Designing a minibinder against succinate-semialdehyde dehydrogenase

The target was succinate-semialdehyde dehydrogenase (NAD(P)(+)) from Actinomycetota, possibly a single domain of it.

Target sequence: MDIAALLKSVPTGLWIGGEERAGSSTFEVRNPADDAVLVSVADATAADAIAALDAAAAVQAEWAATPARKRGEILRSVFETITEHADDIAALMTLEMGKVVAESKGEVTYGAEFFRWFAEEAVRIGGRYQHSPAGNGRILVTQQAVGPCYAITPWNFPLAMGTRKMGPAFAAGCTMIVKPAQETPLTMLLLAKLMDDAGLPKGCCRCCRPVIPAVSPPR

Starting binder sequence: MKKIFDIDDNTSVVIDEDGNPAIIQVSPGLFLATVEVEFPDDIDDLDKVMDSVDEVMERRRGIYVVD

Structure prediction before any mutation:
């Protein structure tokens, strides 16, 4: 395993609209074993956060309208891509947060499974149509994506706490903005790139380092 | 004018101008909103029913925050 090559493979710029771009500032990510700098990662401004939200909103309708079988096949492709790169993901996880490689490999296997499982669940989303119980009307039930999502993930499961949400959300037709813990952004940044490589439409998943204030749903 | 009543954090009832109810229920772990609409047997404007559903879903257009 060439660690320098692995670190260079991680997108460290801002991932907005399916494109990596330079930010106005950076922060360092360090190996907890020796406090050595691994890489610097772009830090998002408020304007970058707004651009990311606008990009997610622009993709949301298109992704939700994508046929469920196609969403499922893309999620299966993501599962296969994660599995193909499992050793790289596990090594990166160990470098940035310090769990032993065997535990990191276990987390990759566990985290990838959400994409395989929910690839099959996508086509099972359904509804019902029936006469009302009183016999004087009809009831239509449909299910739809809740919309674009915002998730904050902890440092101690830098992959699985993200994929646990992404699997069901992408299957349902949601898009997602992920804010990883400042200490461990690299695993989620690599995942975002790998999902794009696997065919997830650009903008369906975002990874932004600074906390974007949550936009509360209307009440 | 439509009326919207929030039953709890995940459930809302919408009553349209004709009095037809829609129930919107979010399933957080599945990232789905279940929309239930009841309408009379003699309704001949299903587009109006679907407009009510679309309007409620648009009201929920904000970012859904996941714990």
């Amino acid at each position: 395993m060439d660690i320098a090559a692995l670190l260079k493979s991680v997108p460290t710029g801002l991932w907005i609209g399916g494109e990596e771009r330079a930010g106005s500032s950076t922060f360092e990510v360090r190996n907890p074993a020796d406090d050595a700098v691994l890489v610097s990662v772009a830090d998002a401004t408020a304007a970058d956060a707004i651009a990311a939200l606008d990009a997610a909103a622009a993709v949301q309708a298109e992704w939700a309208a994508t046929p469920a079988r196609k969403r499922g096949e893309i999620l299966r492709s993501v599962f296969e891509t994660i599995t193909e790169h499992a050793d790289d993901i596990a090594a990166l996880m160990t470098l940035e947060m310090g769990k032993v490689v065997a535990e990191s490999k276990g987390e990759v296997t566990y985290g990838a499974e959400f994409f395989r499982w929910f690839a099959e669940e996508a086509v099972r989303i359904g509804g019902r149509y029936q006469h009302s119980p009183a016999g004087n009307g009809r009831i239509l039930v449909t299910q739809q994506a809740v919309g674009p999502c915002y998730a904050i993930t902890p440092w101690n499961f830098p992959l699985a706490m993200g994929t646990r949400k992404m699997g069901p959300a992408f299957a349902a037709g949601c898009t997602m903005i992920v804010k990883p813990a400042q200490e461990t952004p690299l695993t989620m940044l690599l995942l975002a790139k790998l999902m794009d490589d696997a065919g997830l439409p650009k903008g369906c998943c975002r990874c932004c380092r600074p906390v974007i204030p949550a936009v509360s749903p209307p009440r | 004018m439509k009326k919207i009543f929030d039953i709890d954090d995940n459930t809302s009832v919408v009553i349209d101008e004709d009095g037809n109810p829609a129930i919107i229920q979010v399933s957080p772990g599945l990232f789905l909103a279940t929309v239930e609409v009841e309408f009379p047997d003699d309704i001949d404007d299903l587009d109006k029913v679907m407009d009510s559903v679309d309007e409620v879903m648009e009201r929920r257009r904000g970012i859904y925050v996941v714990d």

All structures and binding outcomes here were predicted by computation, and none was measured.

1. The first mutant of the starting binder, the initial template, swapped A to L at position 33 and E to S at position 38. Predicted binding was greatly reduced. In the template, binder A33 made a backbone hydrogen bond with target Q144, and binder E38 lay against target I139. The mutant could not be placed reliably on the target, so its contacts could not show which swap was responsible.

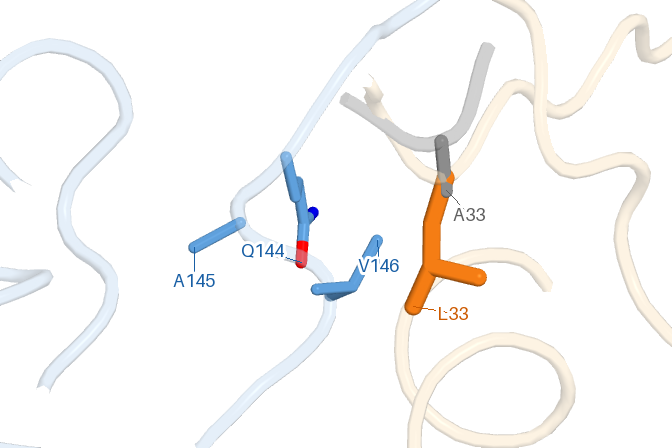
The binder's A to L swap at position 33 near target Q144, A145 and V146, with the old side chain gray, the new one orange and target residues blue. Only one of the repeated predictions is pictured each time, with dashes for its possible hydrogen bonds; only those that persist from model to model count as bonds in the text.

2. D was changed to N at binder position 41, in a loop. Predicted affinity increased. The neutral amide gave up a salt bridge with target R138, but kept a backbone-mediated hydrogen bond to it and contact with target G137. It also added a hydrogen bond to the backbone of target G135. The salt bridge thus appeared dispensable, and this mutant became the template.

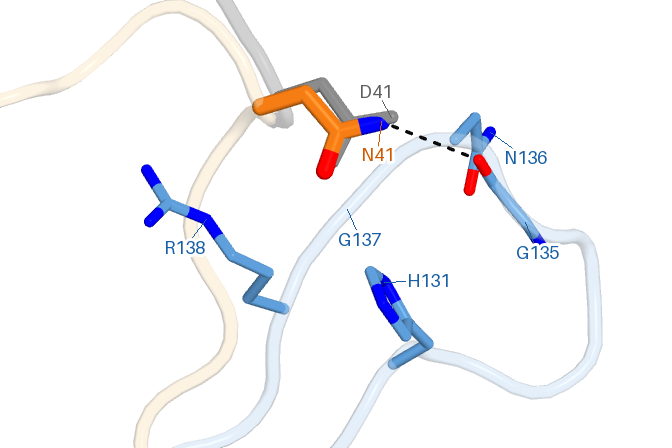
D to N at binder position 41, with target G135, G137 and R138.

3. Next came D to S at position 42 and I to L at position 63. Computed binding went up, and both swaps were carried forward. Binder position 42 had no lasting target contact in either form. Binder L63 kept the hydrophobic site formed by target L53, P148, C149 and Y150, though it lost target V215. Elsewhere, binder N41 gained a backbone hydrogen bond with target N136. Neither swap could be credited alone.

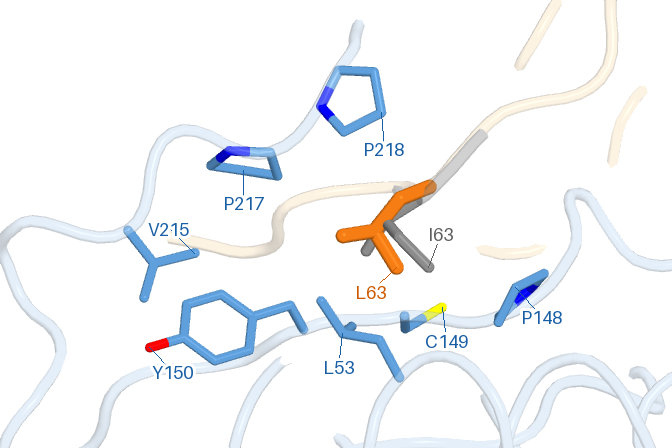
I to L at binder position 63, with target L53, P148, C149 and Y150.

4. A mutant with E to D at position 38 and M to L at position 50 was far less likely to bind, by the model. Binder E38 had rested on target I139, and M50, in the binder's helix, on target L140 and T142. The shorter replacements only grazed these residues, and binder N41 lost its backbone bond with target N136. Lost reach was a plausible cause at either position.

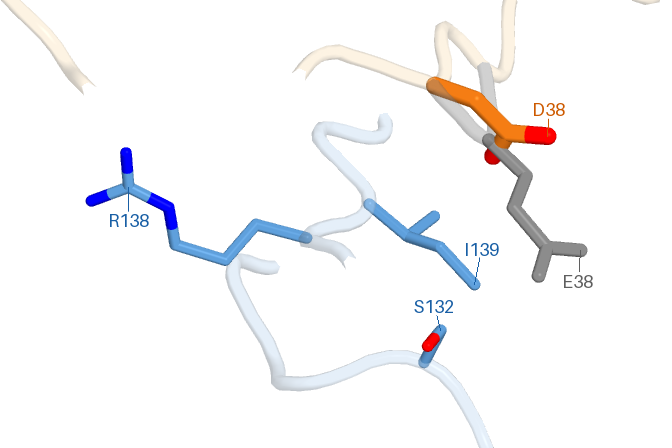
E to D at binder position 38, with target R138 and I139.

5. Swapping V to W at position 65 left predicted binding essentially unchanged. Binder V65 had only brushed target Y150, whereas the large indole ring lay against target Y150, I152, P217 and P218. Meanwhile, binder T34 lost its packing with target Q143. The added contact brought no computed benefit, and the template was kept.

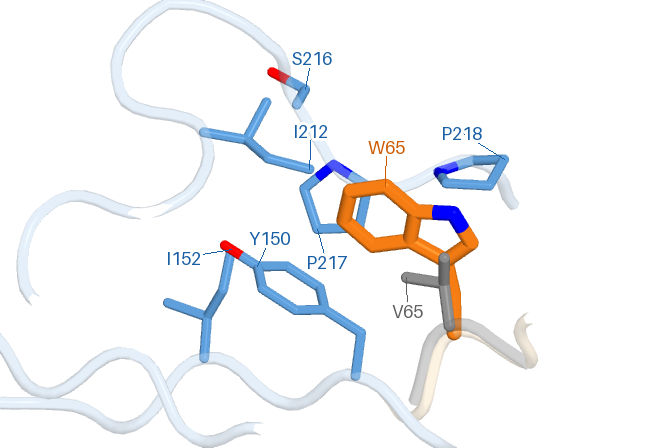
V to W at binder position 65, with target Y150, I152, P217 and P218.

6. This mutant combined A to I at position 33, F to N at position 39 and M to V at position 50. Computed binding went down sharply. Binder A33 and F39 had made backbone hydrogen bonds with target Q144 and R138, with F39 also packing against R138, and binder M50 had covered target L140 and T142. No dependable complex emerged for the mutant. Losing the ring or the long methionine may have mattered, but the effects could not be separated.

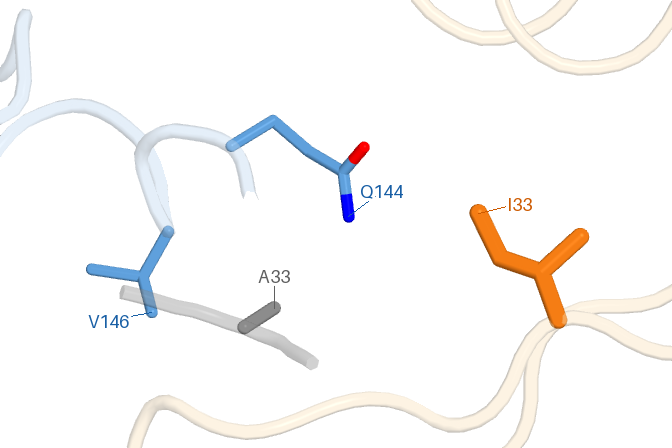
A to I at binder position 33, laid onto the template's pose, with target Q144 and V146.

7. The swaps were S to T at position 27, L to P at position 30 and E to Q at position 36. Predicted binding was improved, making this the new template. Binder positions 27 and 30 made no persistent target contact before or after, and binder Q36 touched target I139 and V141 just as E36 had. Binder V37 gained packing on target L140, while binder T34 lost packing on target Q143. Proline may have stiffened its loop, but the contacts offered no clear explanation.

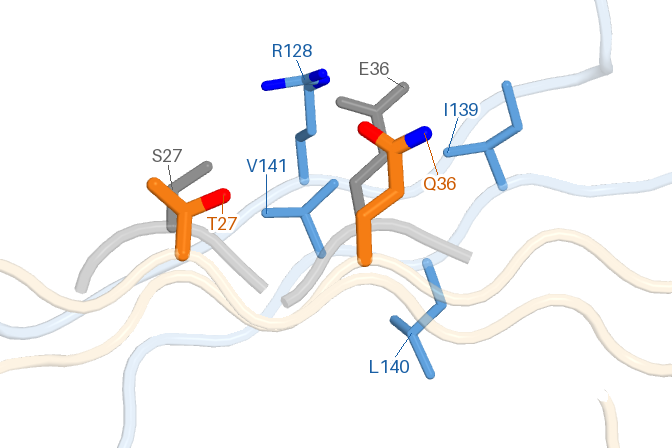
E to Q at binder position 36 and S to T at position 27, with target R128, I139 and V141.

8. Changing F to Q at position 31 and V to Y at position 35 was computed to be unfavorable. The ring of binder F31 had nestled among target C149, K165, P168, A169 and C174. Glutamine kept the backbone bond with target V146, but of that pocket it touched only P168 and A169. Binder Y35 retained the valine's contacts with target T142 and Q144. A polar side chain in a mostly nonpolar pocket seemed the likelier cause, although hydrogen bonds to target Q143 and G135 were also lost elsewhere.

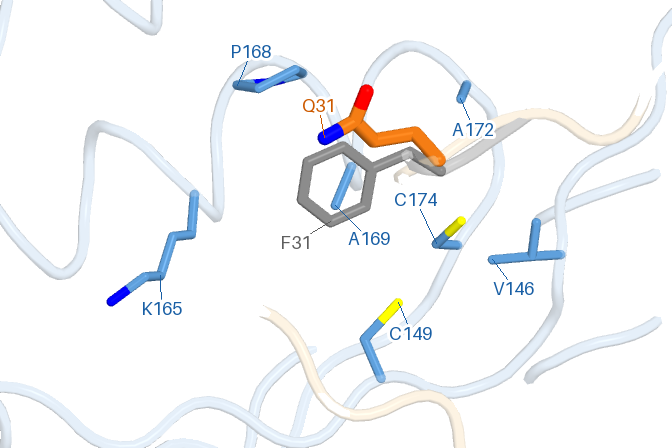
F to Q at binder position 31, with target C149, K165, P168, A169 and C174.

9. With F to L at position 31 as the only swap, predicted affinity decreased. Binder L31 kept the backbone bond with target V146 and still reached target P168, A169 and C174, but no longer C149 or K165. Binder Y64 and V66 also lost contact with target C149 and A151, respectively. Since leucine is hydrophobic too, the pocket appeared to need the size and shape of the ring.

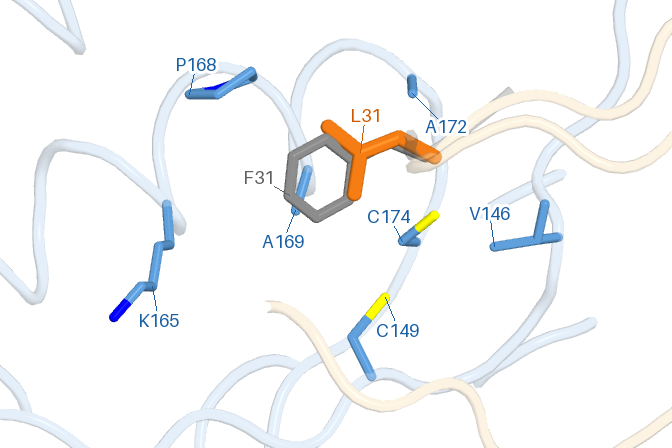
F to L at binder position 31, with target C149, K165, P168, A169 and C174.

10. A mutant carried A to L at position 33, Y to R at position 64 and V to Y at position 66. Predicted binding was reduced. Binder R64 preserved the backbone bonds with target P148 and Y150 but lost the tyrosine's contact with target C149. Binder L33 added packing on target V146, and binder Y66 added a backbone bond with target I152. Losing the ring at position 64 may have outweighed these gains. The complex still formed in the model, so L33 did not always prevent docking.

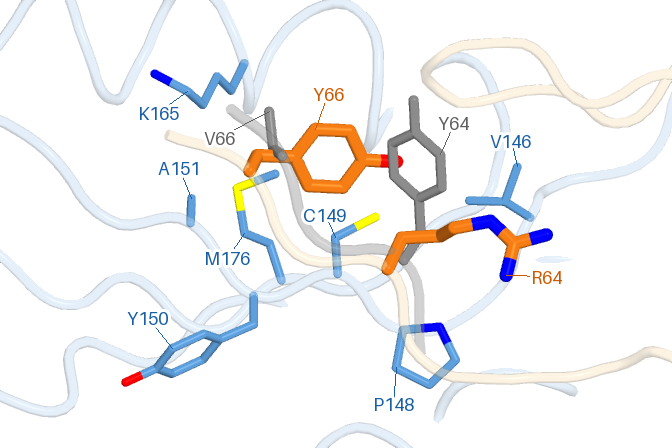
V to Y at binder position 66 and Y to R at position 64, with target V146, C149, Y150 and K165.

11. Here the swaps were E to Y at position 38, P to Y at position 40 and V to Q at position 66. Predicted affinity decreased steeply. Binder Y38 gained hydrogen bonds to target S132 and N136, and binder Y40 leaned on target N136. However, binder Q66 no longer held the valine's place against target C149, A151 and K165, or its backbone bond with target Y150. This release of the binder's tail was a possible cause, though the tyrosines could not be excluded.

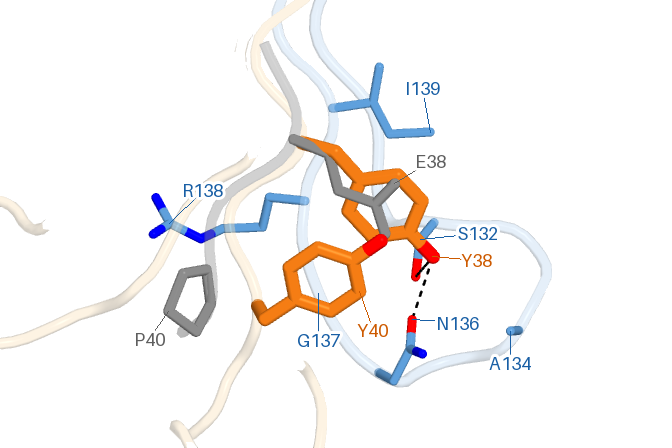
E to Y at binder position 38 and P to Y at position 40, with target S132, N136 and I139.

12. L was replaced by M at position 46, in the binder's helix. Computed binding stayed about the same, and the swap was not kept. Both side chains packed against target Y129, although binder M50 lost contact with target L140 in the mutant. The tyrosine seemed to accept either nonpolar partner.

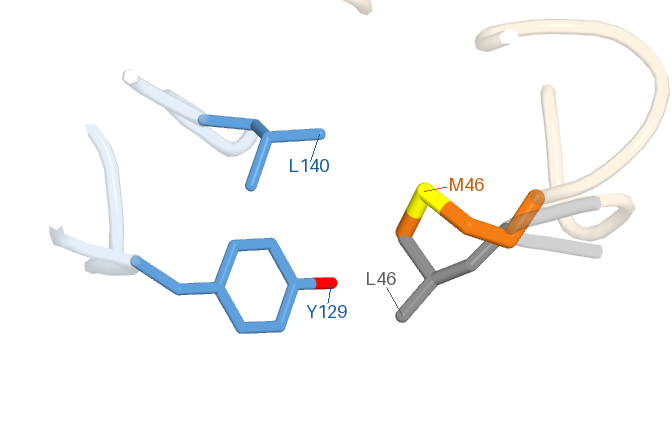
L to M at binder position 46, with target Y129 and L140.

13. Swapping V to F at position 37 and F to Y at position 39 made the binder less likely to bind, by the model. Both positions kept their backbone bonds, with target L140 and R138 respectively, and binder Y39 still lay against R138. Binder F37, however, lost the valine's packing on L140, and binder M50 shifted from L140 to target T142. The bulky ring may have disturbed the fit around L140.

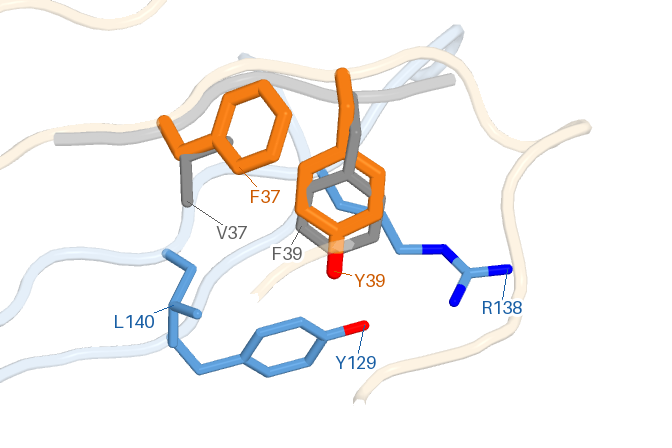
F to Y at binder position 39 and V to F at position 37, with target Y129, R138 and L140.

14. The next mutant had F to M at position 31, R to Y at position 61 and V to L at position 66. Computed binding went down. Binder M31 lost target C149 and C174, and binder L66 lost target A151. Binder Y61 extended the arginine's contact with target G147 to Q60 and V146. The result was consistent with a need for the ring at position 31, without isolating it.

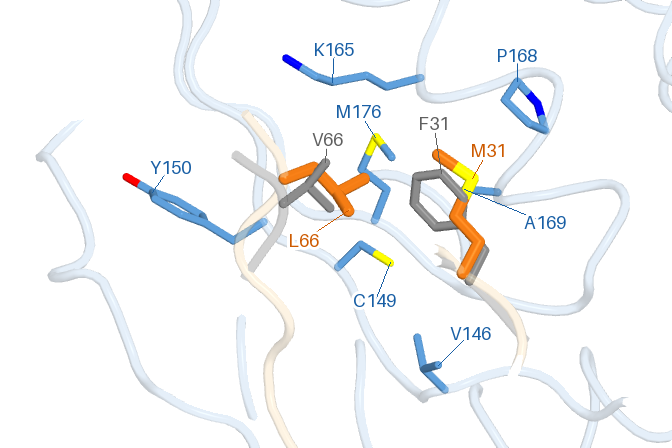
F to M at binder position 31 and V to L at position 66, with target C149, K165, P168 and A169.

15. After G to A at position 62 and L to M at position 63, predicted affinity hardly moved. Binder position 62 remained in only glancing contact with the target. Binder M63 met target L53, P148, C149 and Y150 as leucine had, suggesting that this site tolerated different hydrophobic shapes. The template stayed in place.

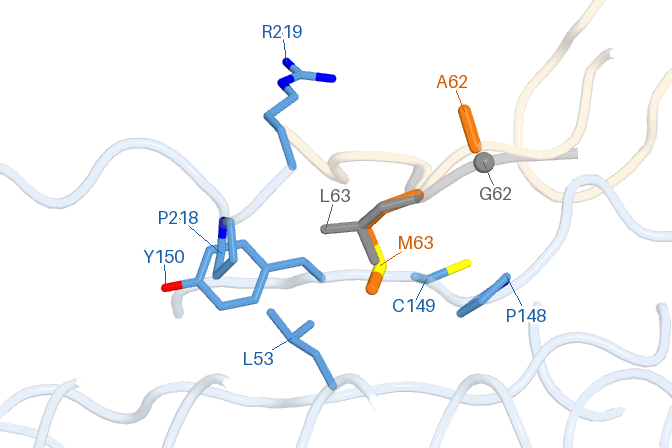
L to M at binder position 63 and G to A at position 62, with target L53, P148, C149 and Y150.

16. The swap of N to F at position 41 was computed to be about neutral. Binder F41 lost the hydrogen bond to target G135, kept the backbone bond with target N136, and spread its ring onto target H131 and R138. The new packing may have compensated for the lost polar contact. The template retained N41.

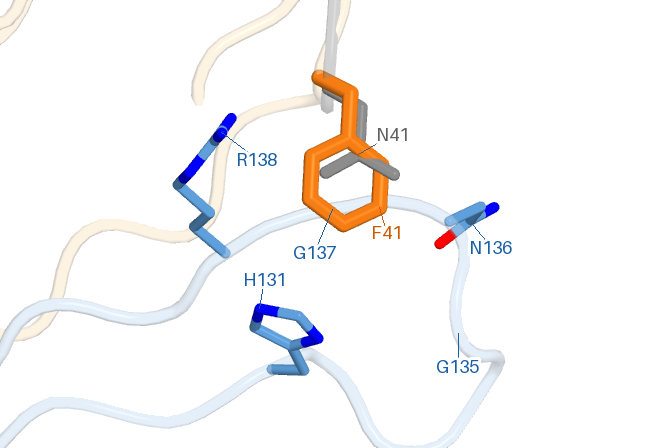
N to F at binder position 41, with target H131, G135, N136 and R138.

17. Together, V to I at position 37, R to M at position 61 and L to E at position 63 reduced predicted binding. Binder I37 maintained the contacts with target L140, and binder M61 touched target V146 instead of G147. Binder E63 kept only target L53, losing P148, C149 and Y150. Burying a carboxylate is costly, so the charge at this hydrophobic site was the most plausible cause.

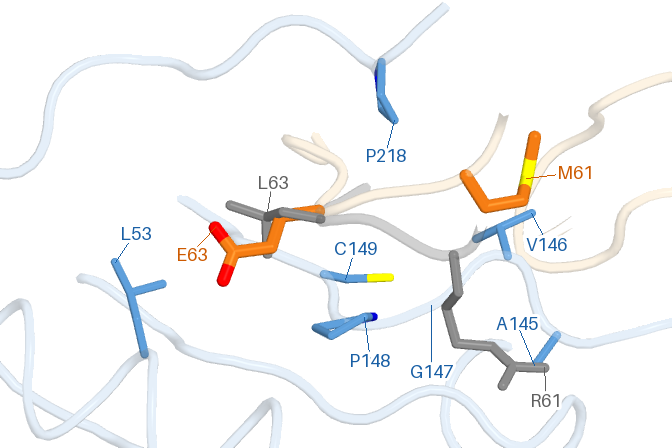
L to E at binder position 63 and R to M at position 61, with target L53, V146, P148 and C149.

18. A mutant with A to N at position 33 and N to D at position 41 showed little change in computed binding and was not adopted. Binder N33 kept the backbone bond with target Q144 and added contact with target V146. Binder D41 regained the salt bridge with target R138 but lost the hydrogen bond to target G135. Asparagine's earlier advantage may have depended on the surrounding sequence, or been offset here by N33.

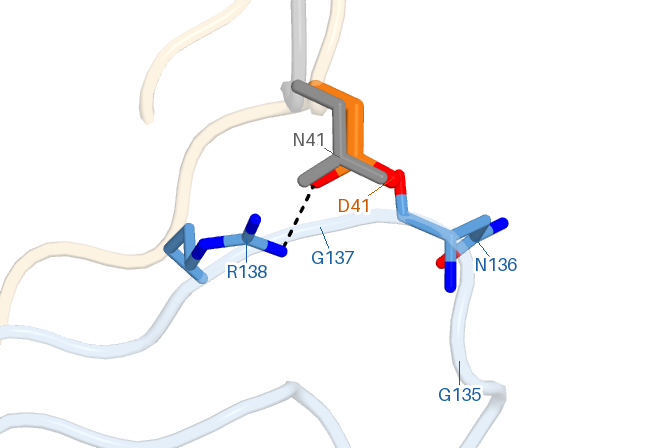
N to D at binder position 41, with target G135, N136 and R138.

The best design was mutant 7, with predicted binding greatly improved over the start and a confidently modelled interface. It carried S to T at position 27, L to P at 30, E to Q at 36, D to N at 41, D to S at 42 and I to L at 63.

Final binder sequence: MKKIFDIDDNTSVVIDEDGNPAIIQVTPGPFLATVQVEFPNSIDDLDKVMDSVDEVMERRRGLYVVD

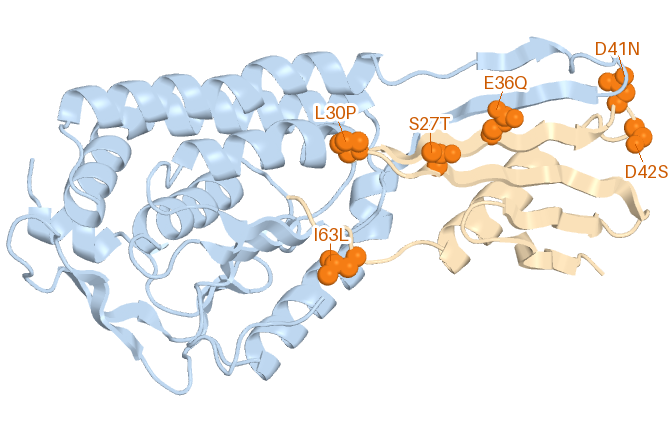
The final complex, with the target pale blue, the binder pale orange and the side chains that differ from the start as orange spheres.

The predictions favored a binder that paired backbone to backbone with the target in two places. Binder positions 31, 33, 35, 37 and 39 ran along target V146, Q144, T142, L140 and R138, while binder positions 64 and 66 bonded with target P148 and Y150.

Among binder side chains, the clearest predicted preference was for F31 in the pocket around target C149, K165, P168 and A169, where even leucine fell short. Evidence from combined swaps favored a nonpolar residue such as L or M at position 63, aromatic residues at 39 and 64, and compact V at 37 and 66. It also favored the reach of E38 and M50, since every mutant altering either fared far worse in the model, though neither was changed alone. Position 41 did well with N or F and needed no salt bridge, and positions 46 and 65 accepted other hydrophobic residues.

The predictions argued against shrinking the ring at binder position 31, placing a charge at 63 or a polar side chain at 66, and adding bulk merely to touch more of the target.